An arginine stands out in the site on this RidA family protein from Anaerotruncus: a positive charge beside a phenylalanine, on a helical face that also carries several acidic side chains. The binder is a nanobody of 126 residues. All structures and binding outcomes here come from a structure prediction model, and none has been measured at the bench.

Target sequence: MEKIATNNAPAAVGPYCQAIKSNGFIFVSGQLPIDTGSGKLLEGSIADQTDCIMNNISEILREAGSGLHKIVKTTILAKDLTKFQEINEAYGRFFKGTPPARACCQVAELPKNAELEIEVICEA

Starting nanobody: DVQLVESGGGLVQAGGSLRVSCAASGRTDRIYITGWFRQAPGKEREFVAAIIKQRGITYYADSVKGRFTISRDSAKNTVYLQMNSLKPEDTAVYYCAATRIYIDEEDLRPGEFDYWGQGTQVTVSS

Structure prediction before any mutation:
């Protein structure tokens, strides 16, 4: 079991790693739309937030020796699924071939009162 | 909205050097990759170099590796392309471009970039 950490994505600020590599898979902790430079939640549209999250995920996967094209499962947690189509459009731009398996659900609350959180499982 | 403005183009003799600049303004916090493309007369726009915001990771076209260096001044929201050992075949309009999202190196093509500058002419005389 190998811990993955990079300064190019939001730091882990609690009892979790940015990601764990184990048994041929990489398990990436749920990412909030945090701008790495400021350390704050990104102000912007849900599309901007989706871009931010997916860019953060790509940095973590690159540190792990992998990439977005190896993601096999995505879970999207959103405060407001009336924005689902906008999330889909932004999210889809990150995949050129077969998109990963996916679940999406509306949640009552996310850390830091965020509007969106995405986690992924990726092949090593 | 993001605006990109190139500067520093000009005429230079073969073997010489030139630095072009790309200043970004507007919602520059949305920029993830900034890159340079060039278009010679009668040719398609081709990739030259790119830099990723987070790490300063750089990519170069094979034709310019070892001669060109892309760099970033985050305080000025400016990306530079230092072009050394210039050849007549480097003559082109150089365009700055940017995108909001991660793009794999093999997919760094004009269609993947969201924002474009107007271009700056670089002419290398023999």
């Amino acid at each position: 079991m190998e811990k993955i950490a990079t300064n190019n994505a939001p730091a882990a600020v609690g009892p979790y790693c940015q990601a764990i590599k184990s048994n041929g898979f990489i398990f990436v902790s749920g990412q909030l739309p945090i701008d790495t430079g400021s350390g704050k939640l990104l102000e912007g549209s849900i599309a901007d937030q989706t871009d931010c999250i997916m860019n953060n995920i790509s940095e973590i996967l690159r540190e792990a020796g992998s990439g977005l094209h190896k993601i096999v499962k995505t879970t999207i947690l959103a405060k407001d699924l009336t924005k689902f189509q906008e999330i889909n459009e932004a999210y889809g731009r990150f995949f050129k071939g077969t998109p990963p398996a996916r679940a999406c659900c509306q949640v009552a609350e996310l850390p830091k009162n965020a509007e969106l959180e995405i986690e992924v499982i990726c092949e090593a | 909205d993001v605006q990109l403005v190139e500067s520093g183009g000009g005429l230079v003799q073969a073997g010489g050097s030139l630095r072009v600049s790309c200043a970004a303004s507007g919602r520059t916090d949305r920029i993830y990759i900034t890159g340079w493309f060039r278009q010679a007369p009668g040719k398609e726009r081709e990739f030259v170099a790119a830099i990723i915001k987070q790490r300063g990771i750089t990519y170069y076209a094979d034709s310019v590796k070892g001669r060109f260096t892309i760099s970033r001044d985050s305080a000025k929201n400016t990306v530079y392309l230092q072009m050394n050992s210039l050849k007549p075949e480097d003559t082109a309009v150089y365009y700055c471009a940017a995108t909001r999202i991660y793009i794999d190196e093999e997919d760094l093509r004009p269609g993947e970039f969201d924002y474009w500058g107007q271009g700056t002419q670089v002419t290398v005389s023999s």

Numbering runs sequentially along each chain, with no antibody scheme. The arginine is target R93, and it forms a salt bridge with D114 in the binder's CDR3. From the same loop, R100 pairs with target D51 and E112 with target K96, while I101 and Y102 lie against the helices. CDR1 reaches target D48, N55 and E59, and CDR2 meets target N8 and R62. Each trial mutates the template, meaning the best design so far, and is compared with it.

Trial 1, R55W in CDR2, underperforms in silico. The binder's arginine rests against target N8, and with tryptophan there the model cannot place the nanobody reliably. A bulky, rigid ring may fit poorly in this polar corner. The starting design remains the template.

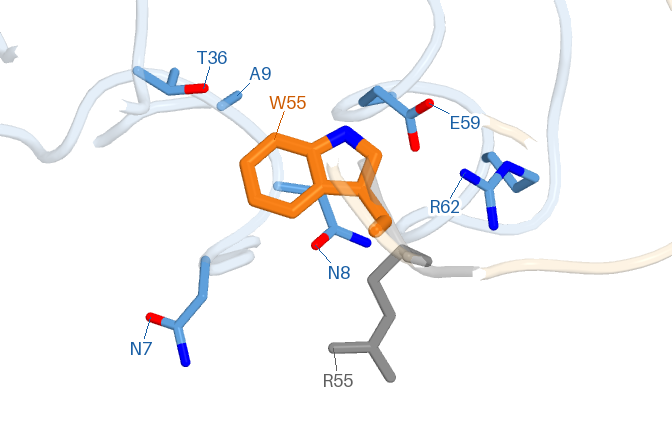
R55W near target N8, T36, E59 and R62, with the old side chain in gray, the new one in orange and target residues in blue. Dashes in these pictures mark polar contacts in a single prediction; the text goes by what most predictions agree on, which may be fewer bonds.

Trial 2, Q54N/R55H, outperforms the template in silico. H55 keeps the contact with target N8, adds one with R62 and hydrogen bonds to E59. The shortened side chain at binder position 54 only grazes target N8, T36 and E59, and binder R30 loses its hydrogen bond to the backbone of target E43. Histidine, compact and mostly neutral, plausibly suits a spot flanked by both an acid and a base, though the trial does not separate the mutations. Both are carried forward.

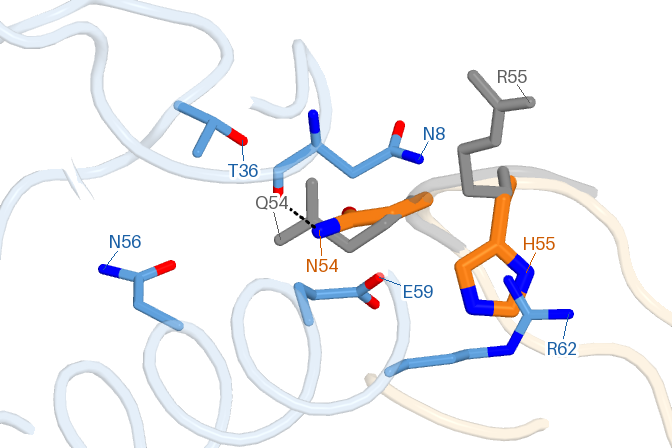
Q54N/R55H among target N8, T36, N56, E59 and R62.

Trial 3, D107T in CDR3, is far less likely to bind, by the model. The aspartate lies against target K96, and the threonine variant has no dependable placement. Removing a negative charge near a lysine could matter, as could a change in the loop's shape, but so modest a contact does not readily explain so large a drop.

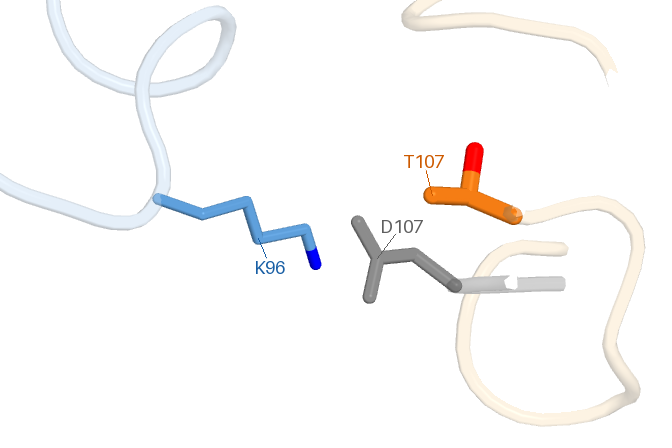
D107T beside target K96.

Trial 4, D107S/D114E, also underperforms in silico by a wide margin. In the template these CDR3 aspartates meet target K96 and R93 respectively, whereas the variant's position on the target is uncertain. Glutamate keeps the charge at 114 but lengthens its reach, which might spoil the salt bridge. Since changing D107 is already costly alone, D114E cannot be singled out.

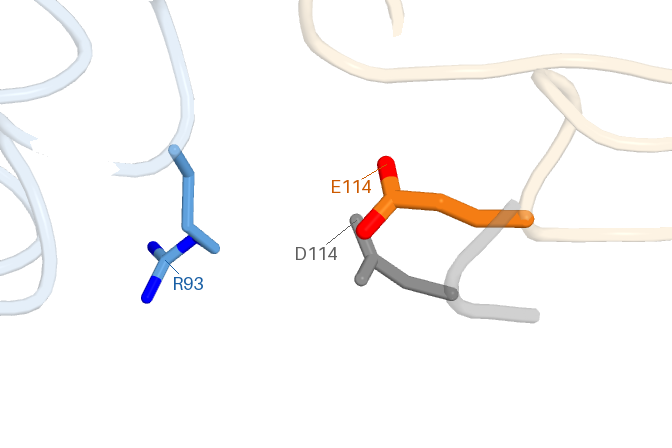
D114E beside target R93.

In trial 5, Y32H/I101D leaves the nanobody much less likely to bind, by the model. Y32 in CDR1 rests on target N55 and hydrogen bonds to E59, and I101 in CDR3 fits against target D51, R93 and F94. The variant yields no trustworthy complex. Histidine may be too short to stand in for tyrosine, and aspartate would put a charge beside a phenyl ring and another acid. Either could account for the loss.

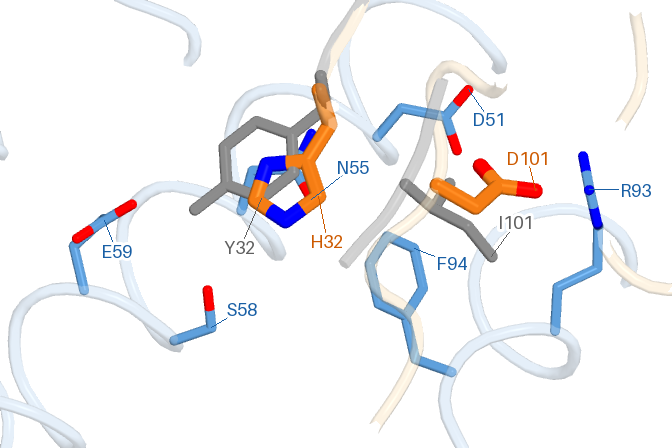
Y32H/I101D laid onto the earlier design's pose, with target D51, N55, S58, E59, R93 and F94.

Trial 6, I57L in CDR2, performs about level with the template in silico. Isoleucine leans on target R62 and leucine only brushes it, while binder N54 gains a hydrogen bond to target T36. The contact with R62 may be worth little, or the two changes may cancel. The template keeps I57.

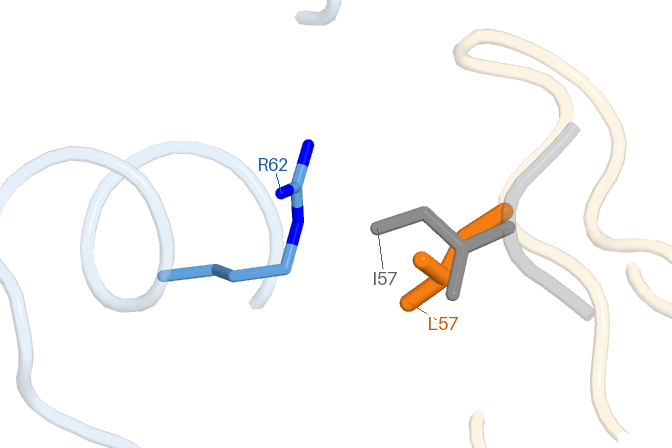
I57L beside target R62.

Trial 7, R30Y/T99E, heavily underperforms in silico. R30 in CDR1 forms a salt bridge with target D48, and T99 in CDR3 is just within reach of target R93. The model finds no convincing arrangement for the variant. Removing a positive charge and adding a negative one may be unwelcome on a largely acidic face, or the tyrosine may be too bulky, but neither mutation is tested alone.

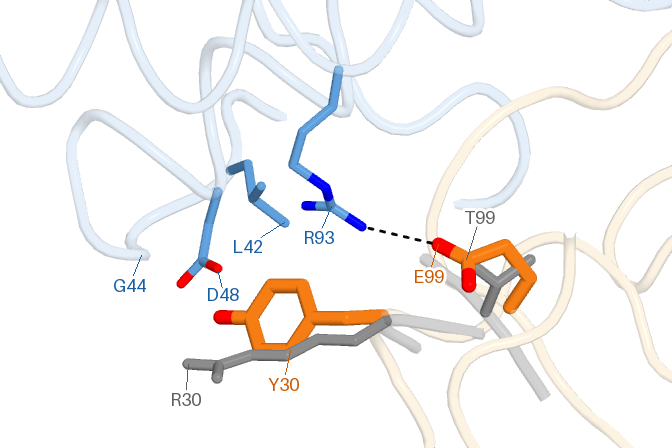
R30Y/T99E with target L42, G44, D48 and R93.

Trial 8, N54T/D107A, is less likely to bind than the template, by the model. T54 sits more firmly against target N8 than the asparagine does and hydrogen bonds to E59, while A107 gives up the contact with target K96. The cost may lie at 107, in keeping with trial 3, although the complex still holds together here and the threonine's share is unknown.

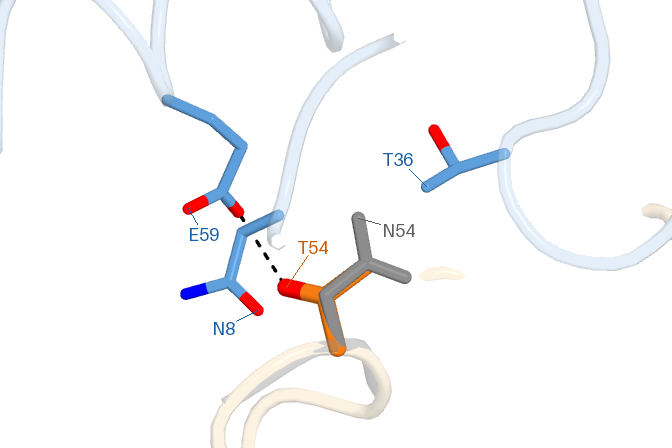
N54T near target N8, T36 and E59.

Trial 9, R30L/N54Q, outperforms the template by a wide margin in silico. L30 gives up the salt bridge with target D48 but still lies against that residue and adds a nonpolar contact with target L42. Binder R27 and R100 both pair with D48, so the arginine at 30 may be redundant. Q54, restoring the starting residue, reaches farther than asparagine: it hydrogen bonds to target T36 and the backbone of N8, and settles against E59. The gain belongs to the pair, and both enter the template alongside H55.

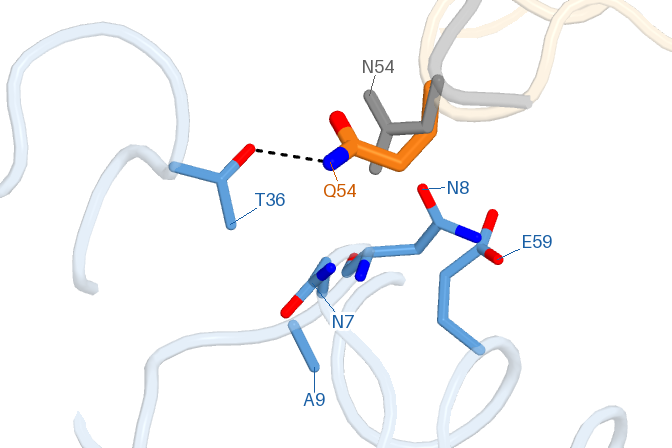
N54Q among target N7, N8, A9, T36 and E59.

With R100G/D107E, trial 10 is far less likely to bind, by the model. R100 in CDR3 bridges target D48 and D51 and makes a backbone hydrogen bond to N55, while binder D107 now only skims target K96. The variant cannot be placed with any certainty. Glycine removes the charge that serves those aspartates and may loosen the loop, a plausible cause, though the mutation at 107 could contribute too.

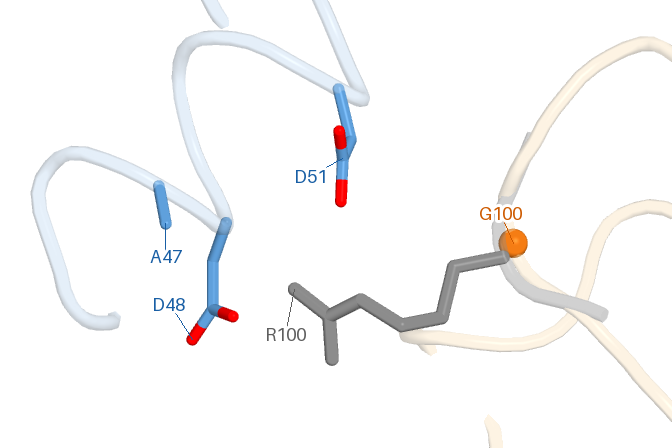
R100G laid onto the earlier design's pose, with target A47, D48 and D51.

Trial 11, L30T/D107E, sharply underperforms in silico. T30 loses target L42 and scarcely reaches D48, and E107 makes no lasting contact. Binder R27 also loses a hydrogen bond to the backbone of target E43, and Q54 slips from target N8 and E59, although H55 gains contact with N8. Threonine may be too small and polar to replace leucine. Glutamate at 107 is shared with trial 10, so keeping the charge there may not be enough.

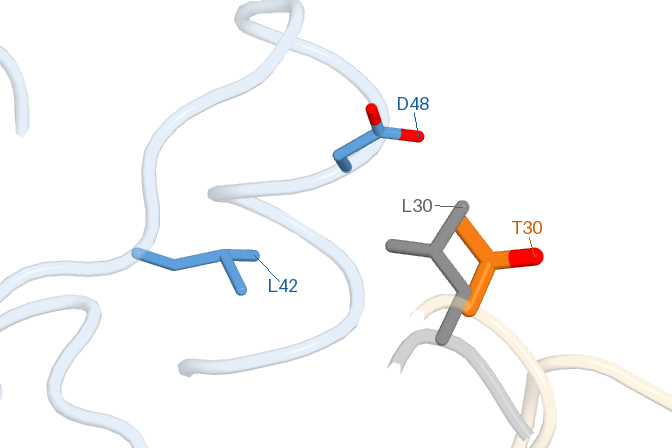
L30T near target L42 and D48.

Trial 12, D29F/Y102S, comes out less likely to bind, by the model. F29 in CDR1 rests on target L42, which the aspartate hardly reaches, but binder L30 loses its own contact there. In CDR3, S102 keeps the backbone hydrogen bond to target N55 and adds one to S58, yet lacks the ring that covers S58 and L68. Binder R27 also lets go of target E43, and Q54 of T36. The phenylalanine may merely displace its neighbor, while serine leaves a nonpolar surface bare.

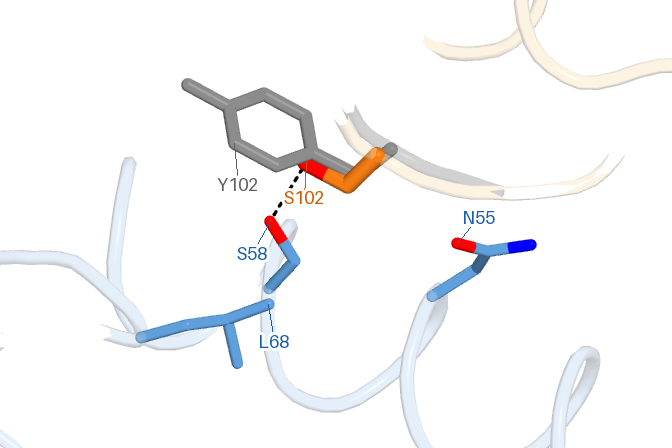
Y102S near target N55, S58 and L68.

Trial 13, D104E in CDR3, is about as likely to bind as the template, by the model. The aspartate has no consistent partner, and the longer glutamate just brushes target H69. That fits a position on the rim of the interface. D104 stays.

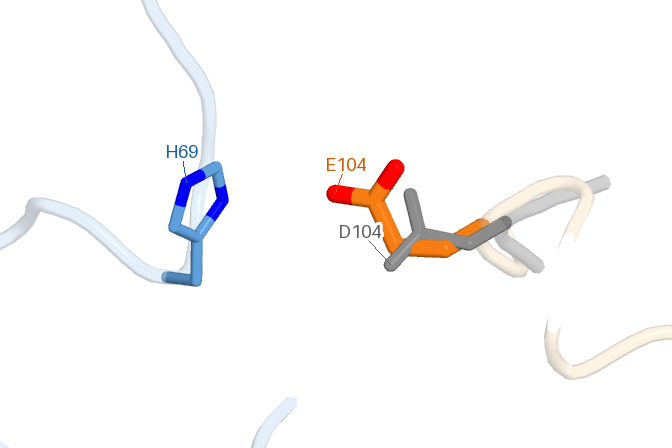
D104E near target H69.

Trial 14, D114N, underperforms in silico. Asparagine is nearly the size of aspartate but uncharged, and the salt bridge with target R93 disappears. Across the interface, binder Q54 loses contact with target N8 and T36, and H55 loses its hydrogen bond to E59. This single mutation suggests that the charge pair helps to seat the whole nanobody.

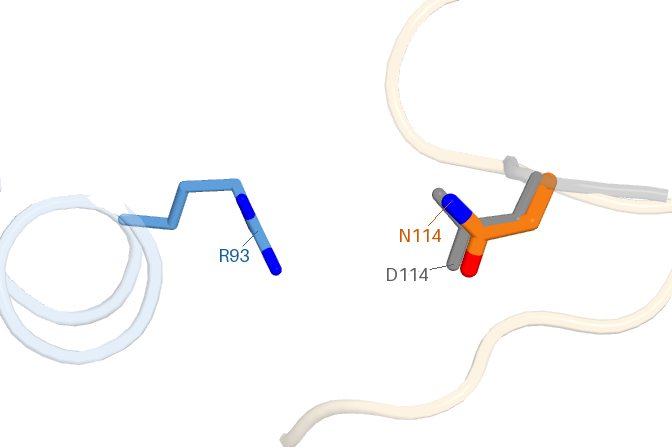
D114N beside target R93.

Trial 15, I57G, makes the nanobody more likely to bind, by the model. Glycine abandons the contact with target R62. Nearby, binder Q54 gains a hydrogen bond to target N56 while easing away from N8 and T36, and H55 comes to rest on N8. Since leucine makes no real difference here, removing the side chain altogether may be what frees CDR2 to settle better. G57 joins the template.

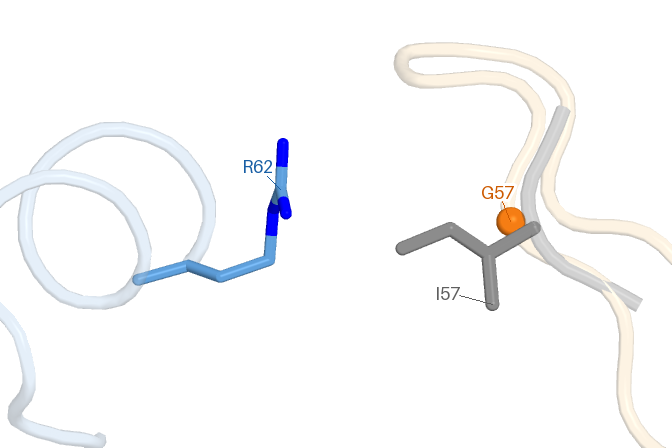
I57G beside target R62.

The best design overall is that of trial 15, which differs from the start by R30L/R55H/I57G. It far outperforms the starting nanobody in silico, and its interface is predicted with confidence.

Final nanobody: DVQLVESGGGLVQAGGSLRVSCAASGRTDLIYITGWFRQAPGKEREFVAAIIKQHGGTYYADSVKGRFTISRDSAKNTVYLQMNSLKPEDTAVYYCAATRIYIDEEDLRPGEFDYWGQGTQVTVSS

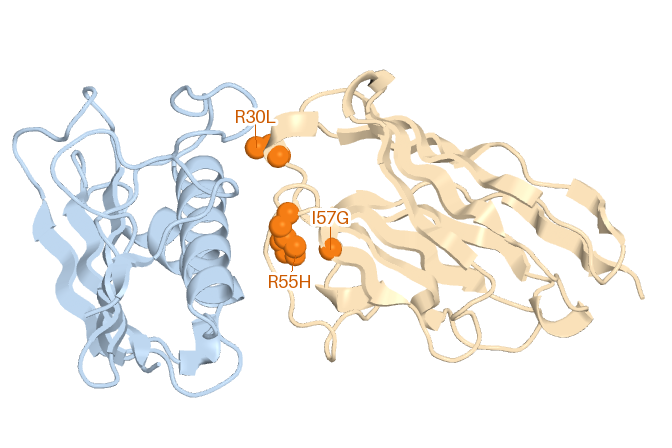
The whole final complex, with the target in pale blue, the binder in pale orange and the side chains that differ from the start as orange spheres.

Against this target, the predictions favor a binder that matches the charges of the site: arginines at 27 and 100 for target D48 and D51, aspartate at 114 for R93, and glutamate at 112 for K96. Among these, only 114 is tested alone. The favored design also keeps I101 against target F94, Y102 over S58 and L68, and Y32 across N55, S58 and E59, though the evidence for each comes from paired mutations.

Around that core, the predictions favor leucine at binder position 30 beside target D48, glutamine at 54 and histidine at 55 for the polar patch around target N8, N56 and E59, and glycine at 57. Position 104 accepts either acid. They count against tryptophan at 55, a neutral amide at 114 and, more tentatively, small or polar replacements at 30 and 100 to 102. They also favor leaving D107 alone, since every variant that changes it underperforms despite its slight contact with the target.